Q: An arginine sits in a loop at one end of this site, beside a helix bearing leucine and valine. The target is the antitoxin Xre/MbcA/ParS-like toxin-binding domain-containing protein from Gordonia, and the binder is a three-helix minibinder of 75 residues.

Target: MEGNSFQQAVTASPATMTFTIVDVLSIDTAAAAVGVSDPRTLRNWATGNQNLRQRALVRLTVVFQIVQELQSVLSDLQVRQWFTTINPTLNYRSVLRVLDEDPIEMTAPQLLRYATEFAAQVQAGTAAVRAGDQTIGR

Starting binder: MSEEEKEEERKEFGEVLVDIYEKIGEEYIERAYKRQKKQHEAYKEEYEKTGSENTLNFVKYLEATIEEFEKKRKQ

This is the structural model for those sequences.
């Protein structure tokens, strides 16, 4: 089963995870999300030449999972906005602020739930729009 | 870092990650477990083709996570 879907879907090494979040979020947002002050560190991770320590790998994995959940229903720009926009559900903090201020072990379940529920709501809204044919126009 | 220390890091990674997923809920645990199993299969094949030490290290992280999933399901 060398089909395109299996290999393409599961090549998410640490390097691939880093490449994906940088591609979707841009380098500066990705760096903030994973807690890296110097964007060059992300370029090094993306090369595959660096073995990440456990704590960095946990955070990278969580951020990647959030991006993956949202990408199923959002454009790259919308995913980036999801991370950067002040969110009433998070007590008027952005997701980036939550990741920066709170320990990842405490916040990861909440953020992954929010991403999963948000994606489900977008999917339900998309199905309703197709059925009701709300105008997409400006 | 010694091989024993690397093994400890991988065990801790698996424990932390599975704990995170358990706090989300059962549907998410099942999706995450299946995804991890598919990743593991794919990355073992990639290691067999390339011999990359970084790929092998990631395979071992995936194995530690899968072991933790399966241990918790038996409890």
């Amino acid at each position: 089963m060398e089909g395109n879907s299996f290999q393409q879907a599961v090549t998410a090494s640490p390097a691939t995870m880093t490449f994906t979040i940088v591609d979707v979020l841009s380098i500066d947002t990705a760096a903030a999300a994973v807690g890296v002050s110097d964007p060059r560190t992300l370029r090094n991770w993306a090369t595959g030449n660096q073995n990440l320590r456990q704590r960095a790998l946990v955070r990278l994995t969580v951020v990647f999972q959030i991006v993956q959940e949202l990408q199923s229903v959002l454009s790259d720009l919308q995913v980036r906005q999801w991370f950067t926009t002040i969110n009433p559900t998070l007590n008027y903090r952005s997701v980036l602020r939550v990741l920066d201020e709170d320990p990842i072990e405490m916040t990861a379940p909440q953020l992954l739930r929010y991403a999963t529920e948000f994606a489900a709501q977008v999917q339900a809204g998309t199905a309703a729009v197709r059925a009701g044919d709300q105008t997409i126009g400006r | 870092m010694s091989e024993e220390e690397k093994e400890e890091e991988r065990k801790e990674f698996g424990e932390v990650l599975v704990d995170i997923y358990e706090k989300i809920g059962e549907e998410y645990i099942e999706r995450a477990y299946k995804r991890q199993k598919k990743q593991h299969e794919a990355y073992k094949e990639e290691y067999e083709k390339t011999g990359s030490e970084n790929t092998l290290n990631f395979v071992k992280y995936l194995e530690a996570t899968i072991e933790e999933f399966e241990k918790k399901r038996k409890q």

What kind of evidence is there?

A: All structures and changes in binding here are computed, with no measurement to confirm them. Each mutant is compared with the reference, the best design up to that point.

Q: Binder I20, in helix 1, rests against target A108 and P109. What does I20L do?

A: It is predicted to diminish binding greatly, and no reliable pose emerges. Leucine is the same size as isoleucine but branches farther from the backbone, so shape is the likely problem.

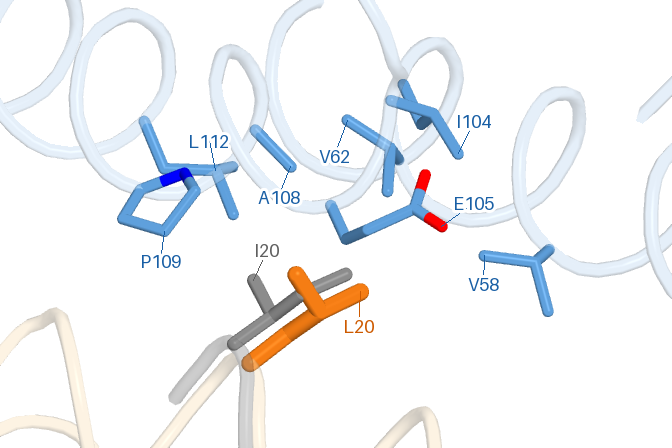
I20L near target A108 and P109, with the old side chain gray, the new one orange and target residues blue. Here and below, any dashes link polar atoms that lie close in one sampled model; the description keeps to bonds found in a majority of the models.

Q: One turn along, binder I24 touches target P109 and L112. How does I24V fare?

A: Computed binding goes up sharply, making this the reference. V24 keeps both contacts and adds target R113, while binder Y21 now reaches L112. The shorter side chain may let the helix settle closer.

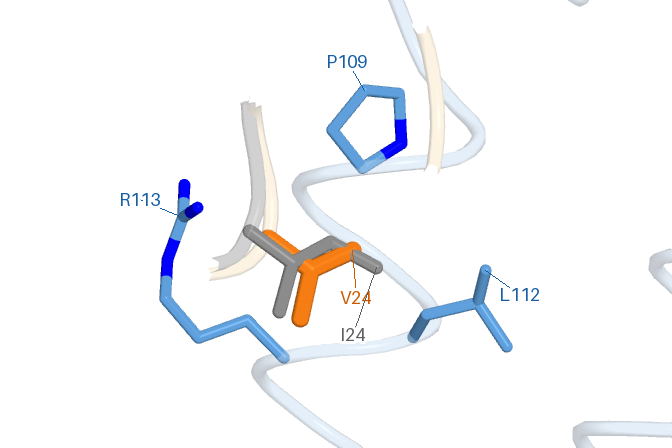
I24V beside target P109, L112 and R113.

Q: Binder F13 lies on target L57 and V58, and binder Y43, in helix 2, lies along target T11, A12 and S13, hydrogen-bonding to their backbone. What about F13L/Y43S?

A: This is a far poorer predicted binder, with no dependable pose. Removing two aromatic rings probably sacrifices too much packing, but neither substitution can be singled out.

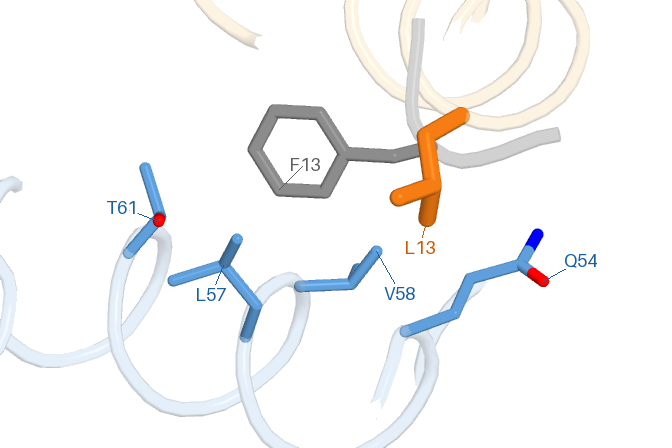
F13L with target Q54, L57, V58 and T61.

Q: In helix 3, binder F58 meets target P14 and M17. What happens with F58Y?

A: The modelled interaction gets stronger, and the substitution is kept. Y58 holds on to P14 and touches S13 in place of M17. A ring with a polar tip may suit this loop edge, though no new hydrogen bond appears.

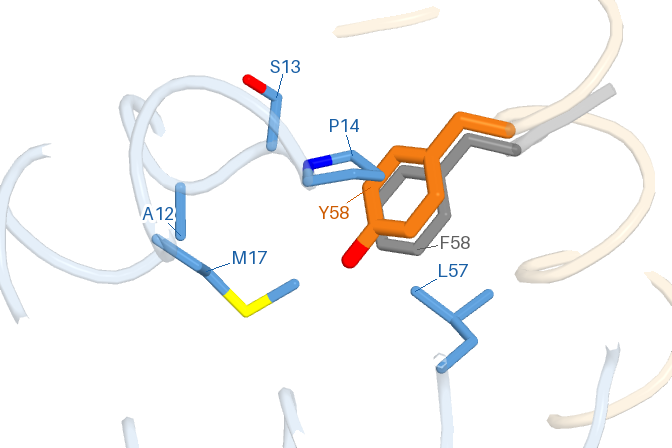
F58Y near target S13, P14 and M17.

Q: Binder Y43 still packs and hydrogen-bonds along target T11 to S13. What comes of Y43Q?

A: It is predicted to boost binding and joins the reference. Q43 bonds to the T11 backbone and touches S13. Binder Q39 moves its backbone hydrogen bond from target A9 to A12, binder A42 shifts from target V10 to T11, and binder N57 packs against target N51. A slimmer polar side chain perhaps lets its neighbours fit better.

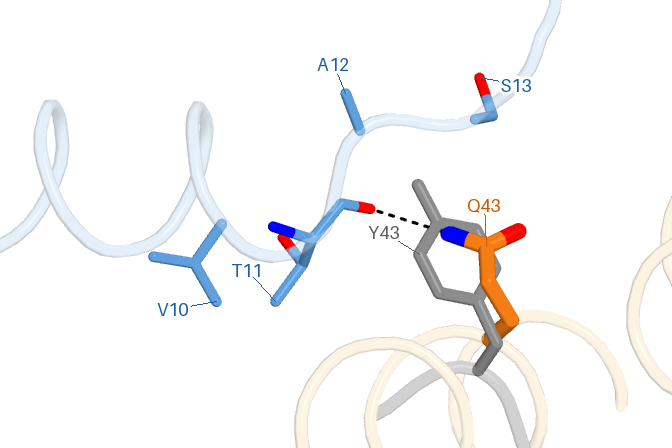
Y43Q alongside target V10, T11, A12 and S13.

Q: Binder E9 packs against target R53 and Q54, forming a salt bridge to the first and a hydrogen bond to the backbone of the second. Binder I29 has no consistent target contact. And E9D/I29F?

A: The pair gives a better predicted binder, and both substitutions carry forward. D9 preserves the glutamate's interactions, F29 also lacks a lasting contact, and binder Y61 loses touch with target Q54. These contacts explain neither the gain nor which substitution supplies it.

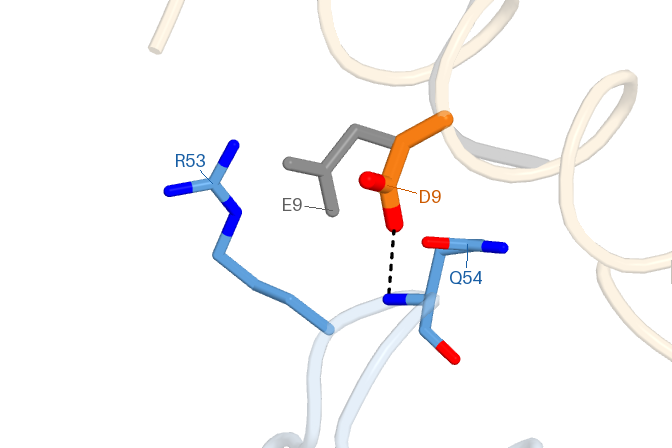
E9D facing target R53 and Q54.

Q: Binder A42 sits against target T11. What is the effect of A42S?

A: Computed binding stays about level, so alanine remains. Serine only grazes target V10 and T11, and its hydroxyl apparently adds little.

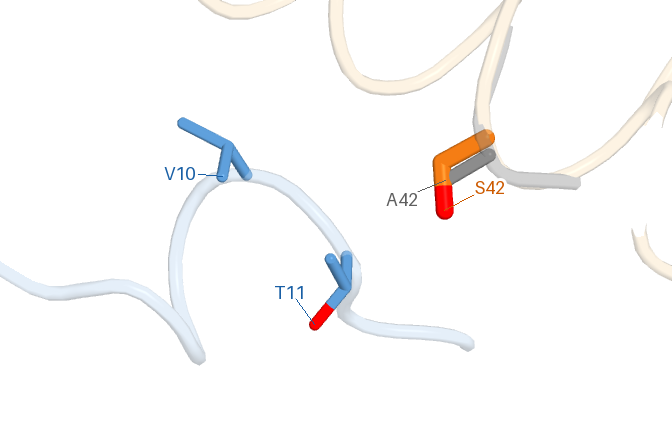
A42S next to target V10 and T11.

Q: Back at binder I20, against target A108 and P109, what does I20V give?

A: The modelled interaction is essentially unchanged, and I20 stays. Valine keeps both contacts, though binder N54 slips off target N49. Unlike leucine, valine shares isoleucine's branch at the beta carbon, which may be what this spot requires.

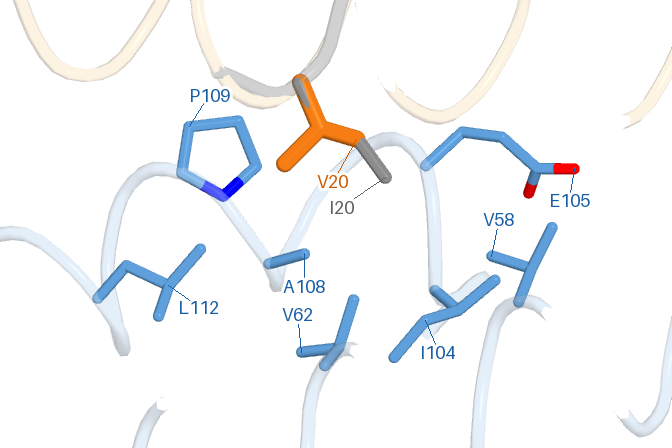
I20V near target A108, P109 and L112.

Q: Binder F13 covers target Q54, L57 and V58, while binder Q39 touches target V10 and T11 and bonds to the A12 backbone. How does F13Y/Q39R compare?

A: It is about as good a predicted binder, and the reference stands. Y13 adds a hydrogen bond to target T61. R39 adds bonds to the backbone of target A9 and V10 and reaches M17. The cost of taking polar groups out of water may offset the extra bonds, or the substitutions may cancel each other.

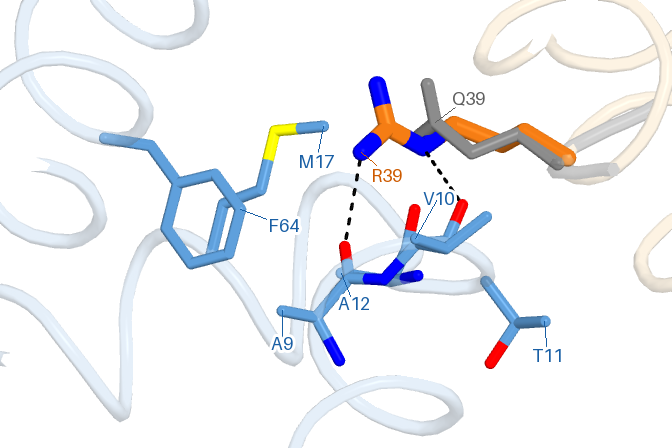
Q39R among target A9, V10, T11, A12 and M17.

Q: Binder D9 pairs with target R53 and bonds to the Q54 backbone. What follows from D9R?

A: Computed binding goes down, so D9 is retained. R9 loses the salt bridge and only brushes target Q54. Elsewhere, binder Y61 regains that glutamine and binder N54 leaves target N49. Since glutamate and aspartate both pair with R53, replacing attraction with like charges is the probable cause.

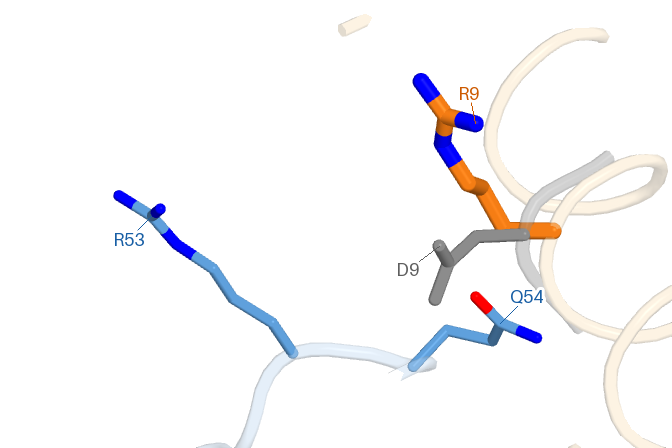
D9R opposite target R53 and Q54.

Q: Binder V16 contacts target V58, and binder K23 lies on target P109, with a backbone hydrogen bond to R113. What about V16N/K23Y?

A: The modelled interaction gets much weaker, and the pair is dropped. N16 leaves V58 to bond with target Q54, while Y23 touches target P109, Q110 and R113 without the hydrogen bond. Binder V24 loses P109, and binder R35 stops packing on target Q65. Disrupted hydrophobic packing is a plausible cause, but either substitution could be responsible.

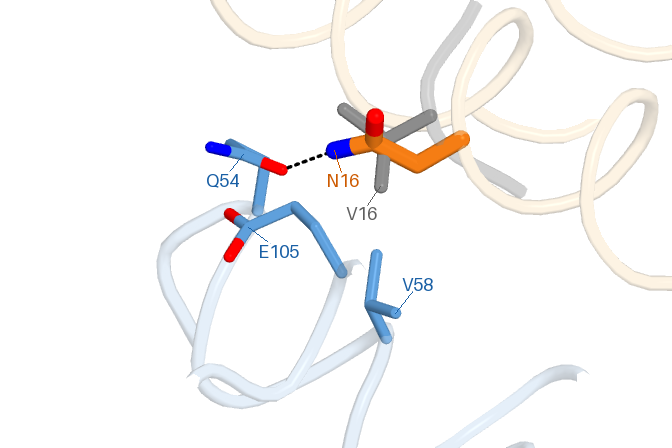
V16N with target Q54, V58 and E105.

Q: Binder N54 bonds to target N51 and the G48 backbone, and touches N49. What does N54Q do?

A: Computed binding hardly moves, so N54 is kept. The glutamine gives up both hydrogen bonds and rests on target N49 and Q50, suggesting that those bonds contribute little overall.

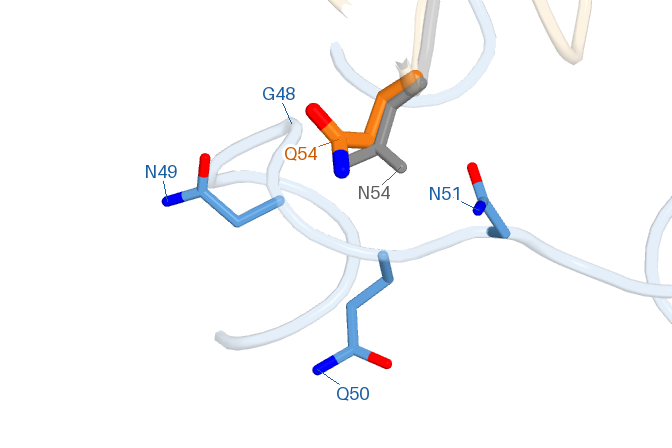
N54Q at the target loop of G48, N49, Q50 and N51.

Q: Binder R35 packs against target Q65 and hydrogen-bonds to it. And R35K?

A: It is a comparable predicted binder, leaving the reference as it is. Lysine bonds to target Q68 instead, and one polar partner seems to serve as well as the other.

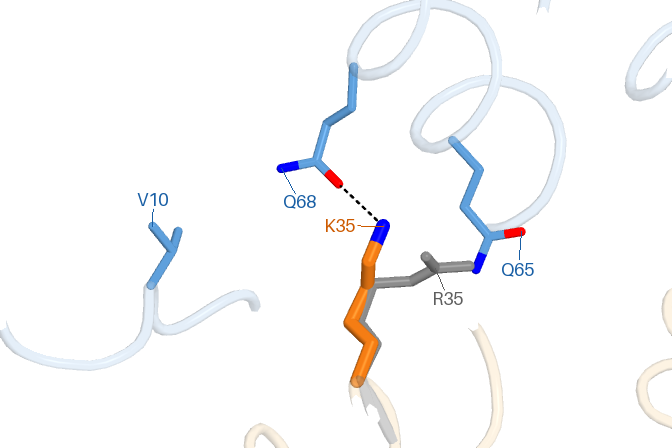
R35K near target Q65 and Q68.

Q: What happens when binder I20, on target A108 and P109, takes an aromatic ring with I20F?

A: That is predicted to diminish binding severely, with no trustworthy pose, and isoleucine stays. The ring is probably too bulky and, like leucine, lacks the beta branch.

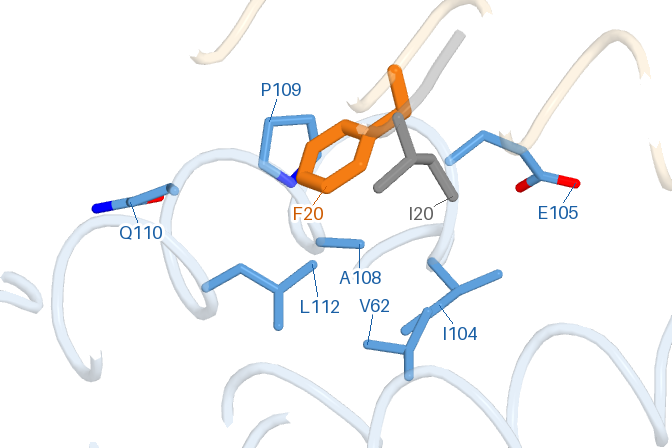
I20F laid onto the earlier design's pose, near target A108, P109 and L112.

Q: Binder Y61 leans on target L57, and I20 still meets target A108 and P109. How does I20L/Y61V turn out?

A: Computed binding falls steeply, no convincing pose is found, and neither substitution is adopted. I20L alone did the same in the starting design, so it may account for the loss, leaving the effect of Y61V unknown.

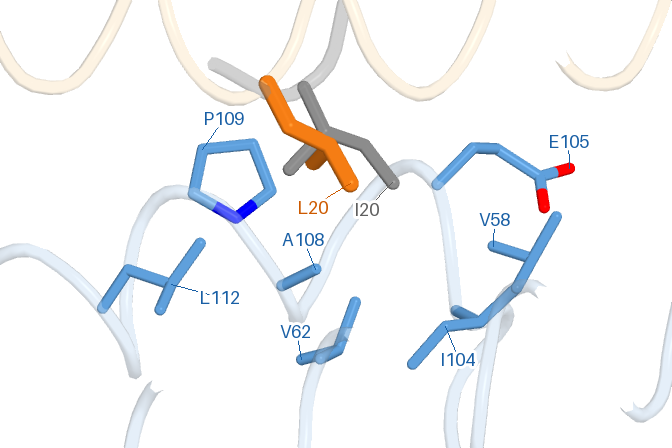
I20L amid target V58, V62, A108, P109 and L112.

Q: Binder R35 bonds to target Q65, and binder N54 to target G48 and N51. What about R35Q/N54S?

A: The modelled interaction stays much the same, as does the reference. Q35 touches target A9 instead, S54 keeps only the G48 backbone bond, and binder N57 loses its bond to N51. As with the single substitutions, both positions appear tolerant.

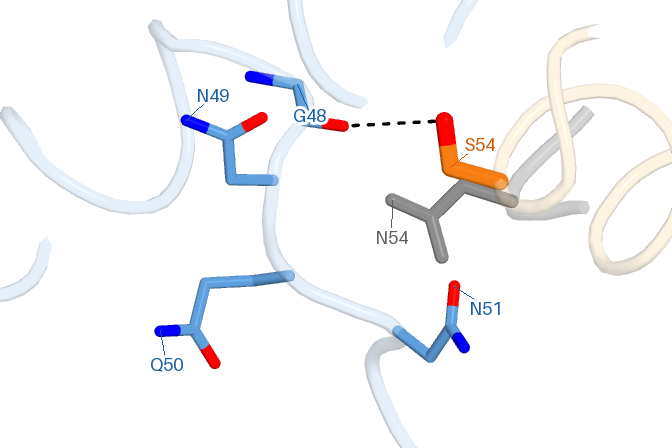
N54S beside target G48, N49, Q50 and N51.

Q: Which design is best overall?

A: The one carrying E9D/I24V/I29F/Y43Q/F58Y. It is a far better predicted binder than the start, with a confidently modelled interface.

Its sequence: MSEEEKEEDRKEFGEVLVDIYEKVGEEYFERAYKRQKKQHEAQKEEYEKTGSENTLNYVKYLEATIEEFEKKRKQ

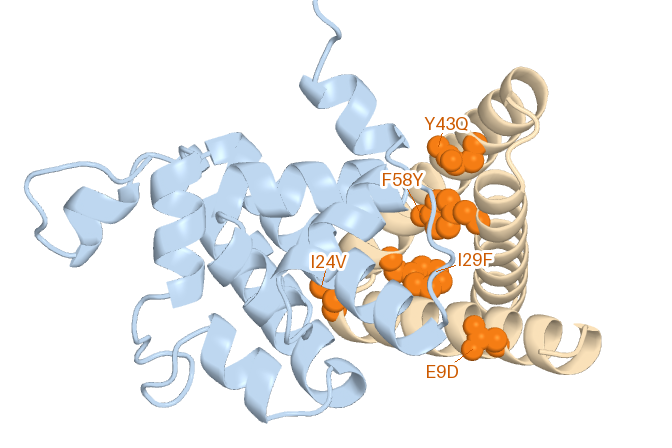
The whole final complex, with the target pale blue, the binder pale orange and side chains that differ from the start as orange spheres.

Q: What does this target want from a binder?

A: The predictions favor a closely fitted hydrophobic face on binder helix 1. Position 20 wants a beta-branched isoleucine or valine against target A108 and P109, and position 24 prefers valine to isoleucine against target P109, L112 and R113. An aromatic ring at 13 and valine at 16 cover the target helix around L57 and V58, though the evidence for these comes only from paired substitutions.

Around that face, the predictions favor an acid at binder position 9 for target R53, glutamine at 43 for the target's T11 backbone, and tyrosine at 58 against target P14. Binder positions 35, 42 and 54 accept the polar replacements tried, and extra hydrogen bonds do not by themselves raise computed binding. The things to avoid are leucine or phenylalanine at 20, a positive charge at 9, and the combinations F13L/Y43S and V16N/K23Y.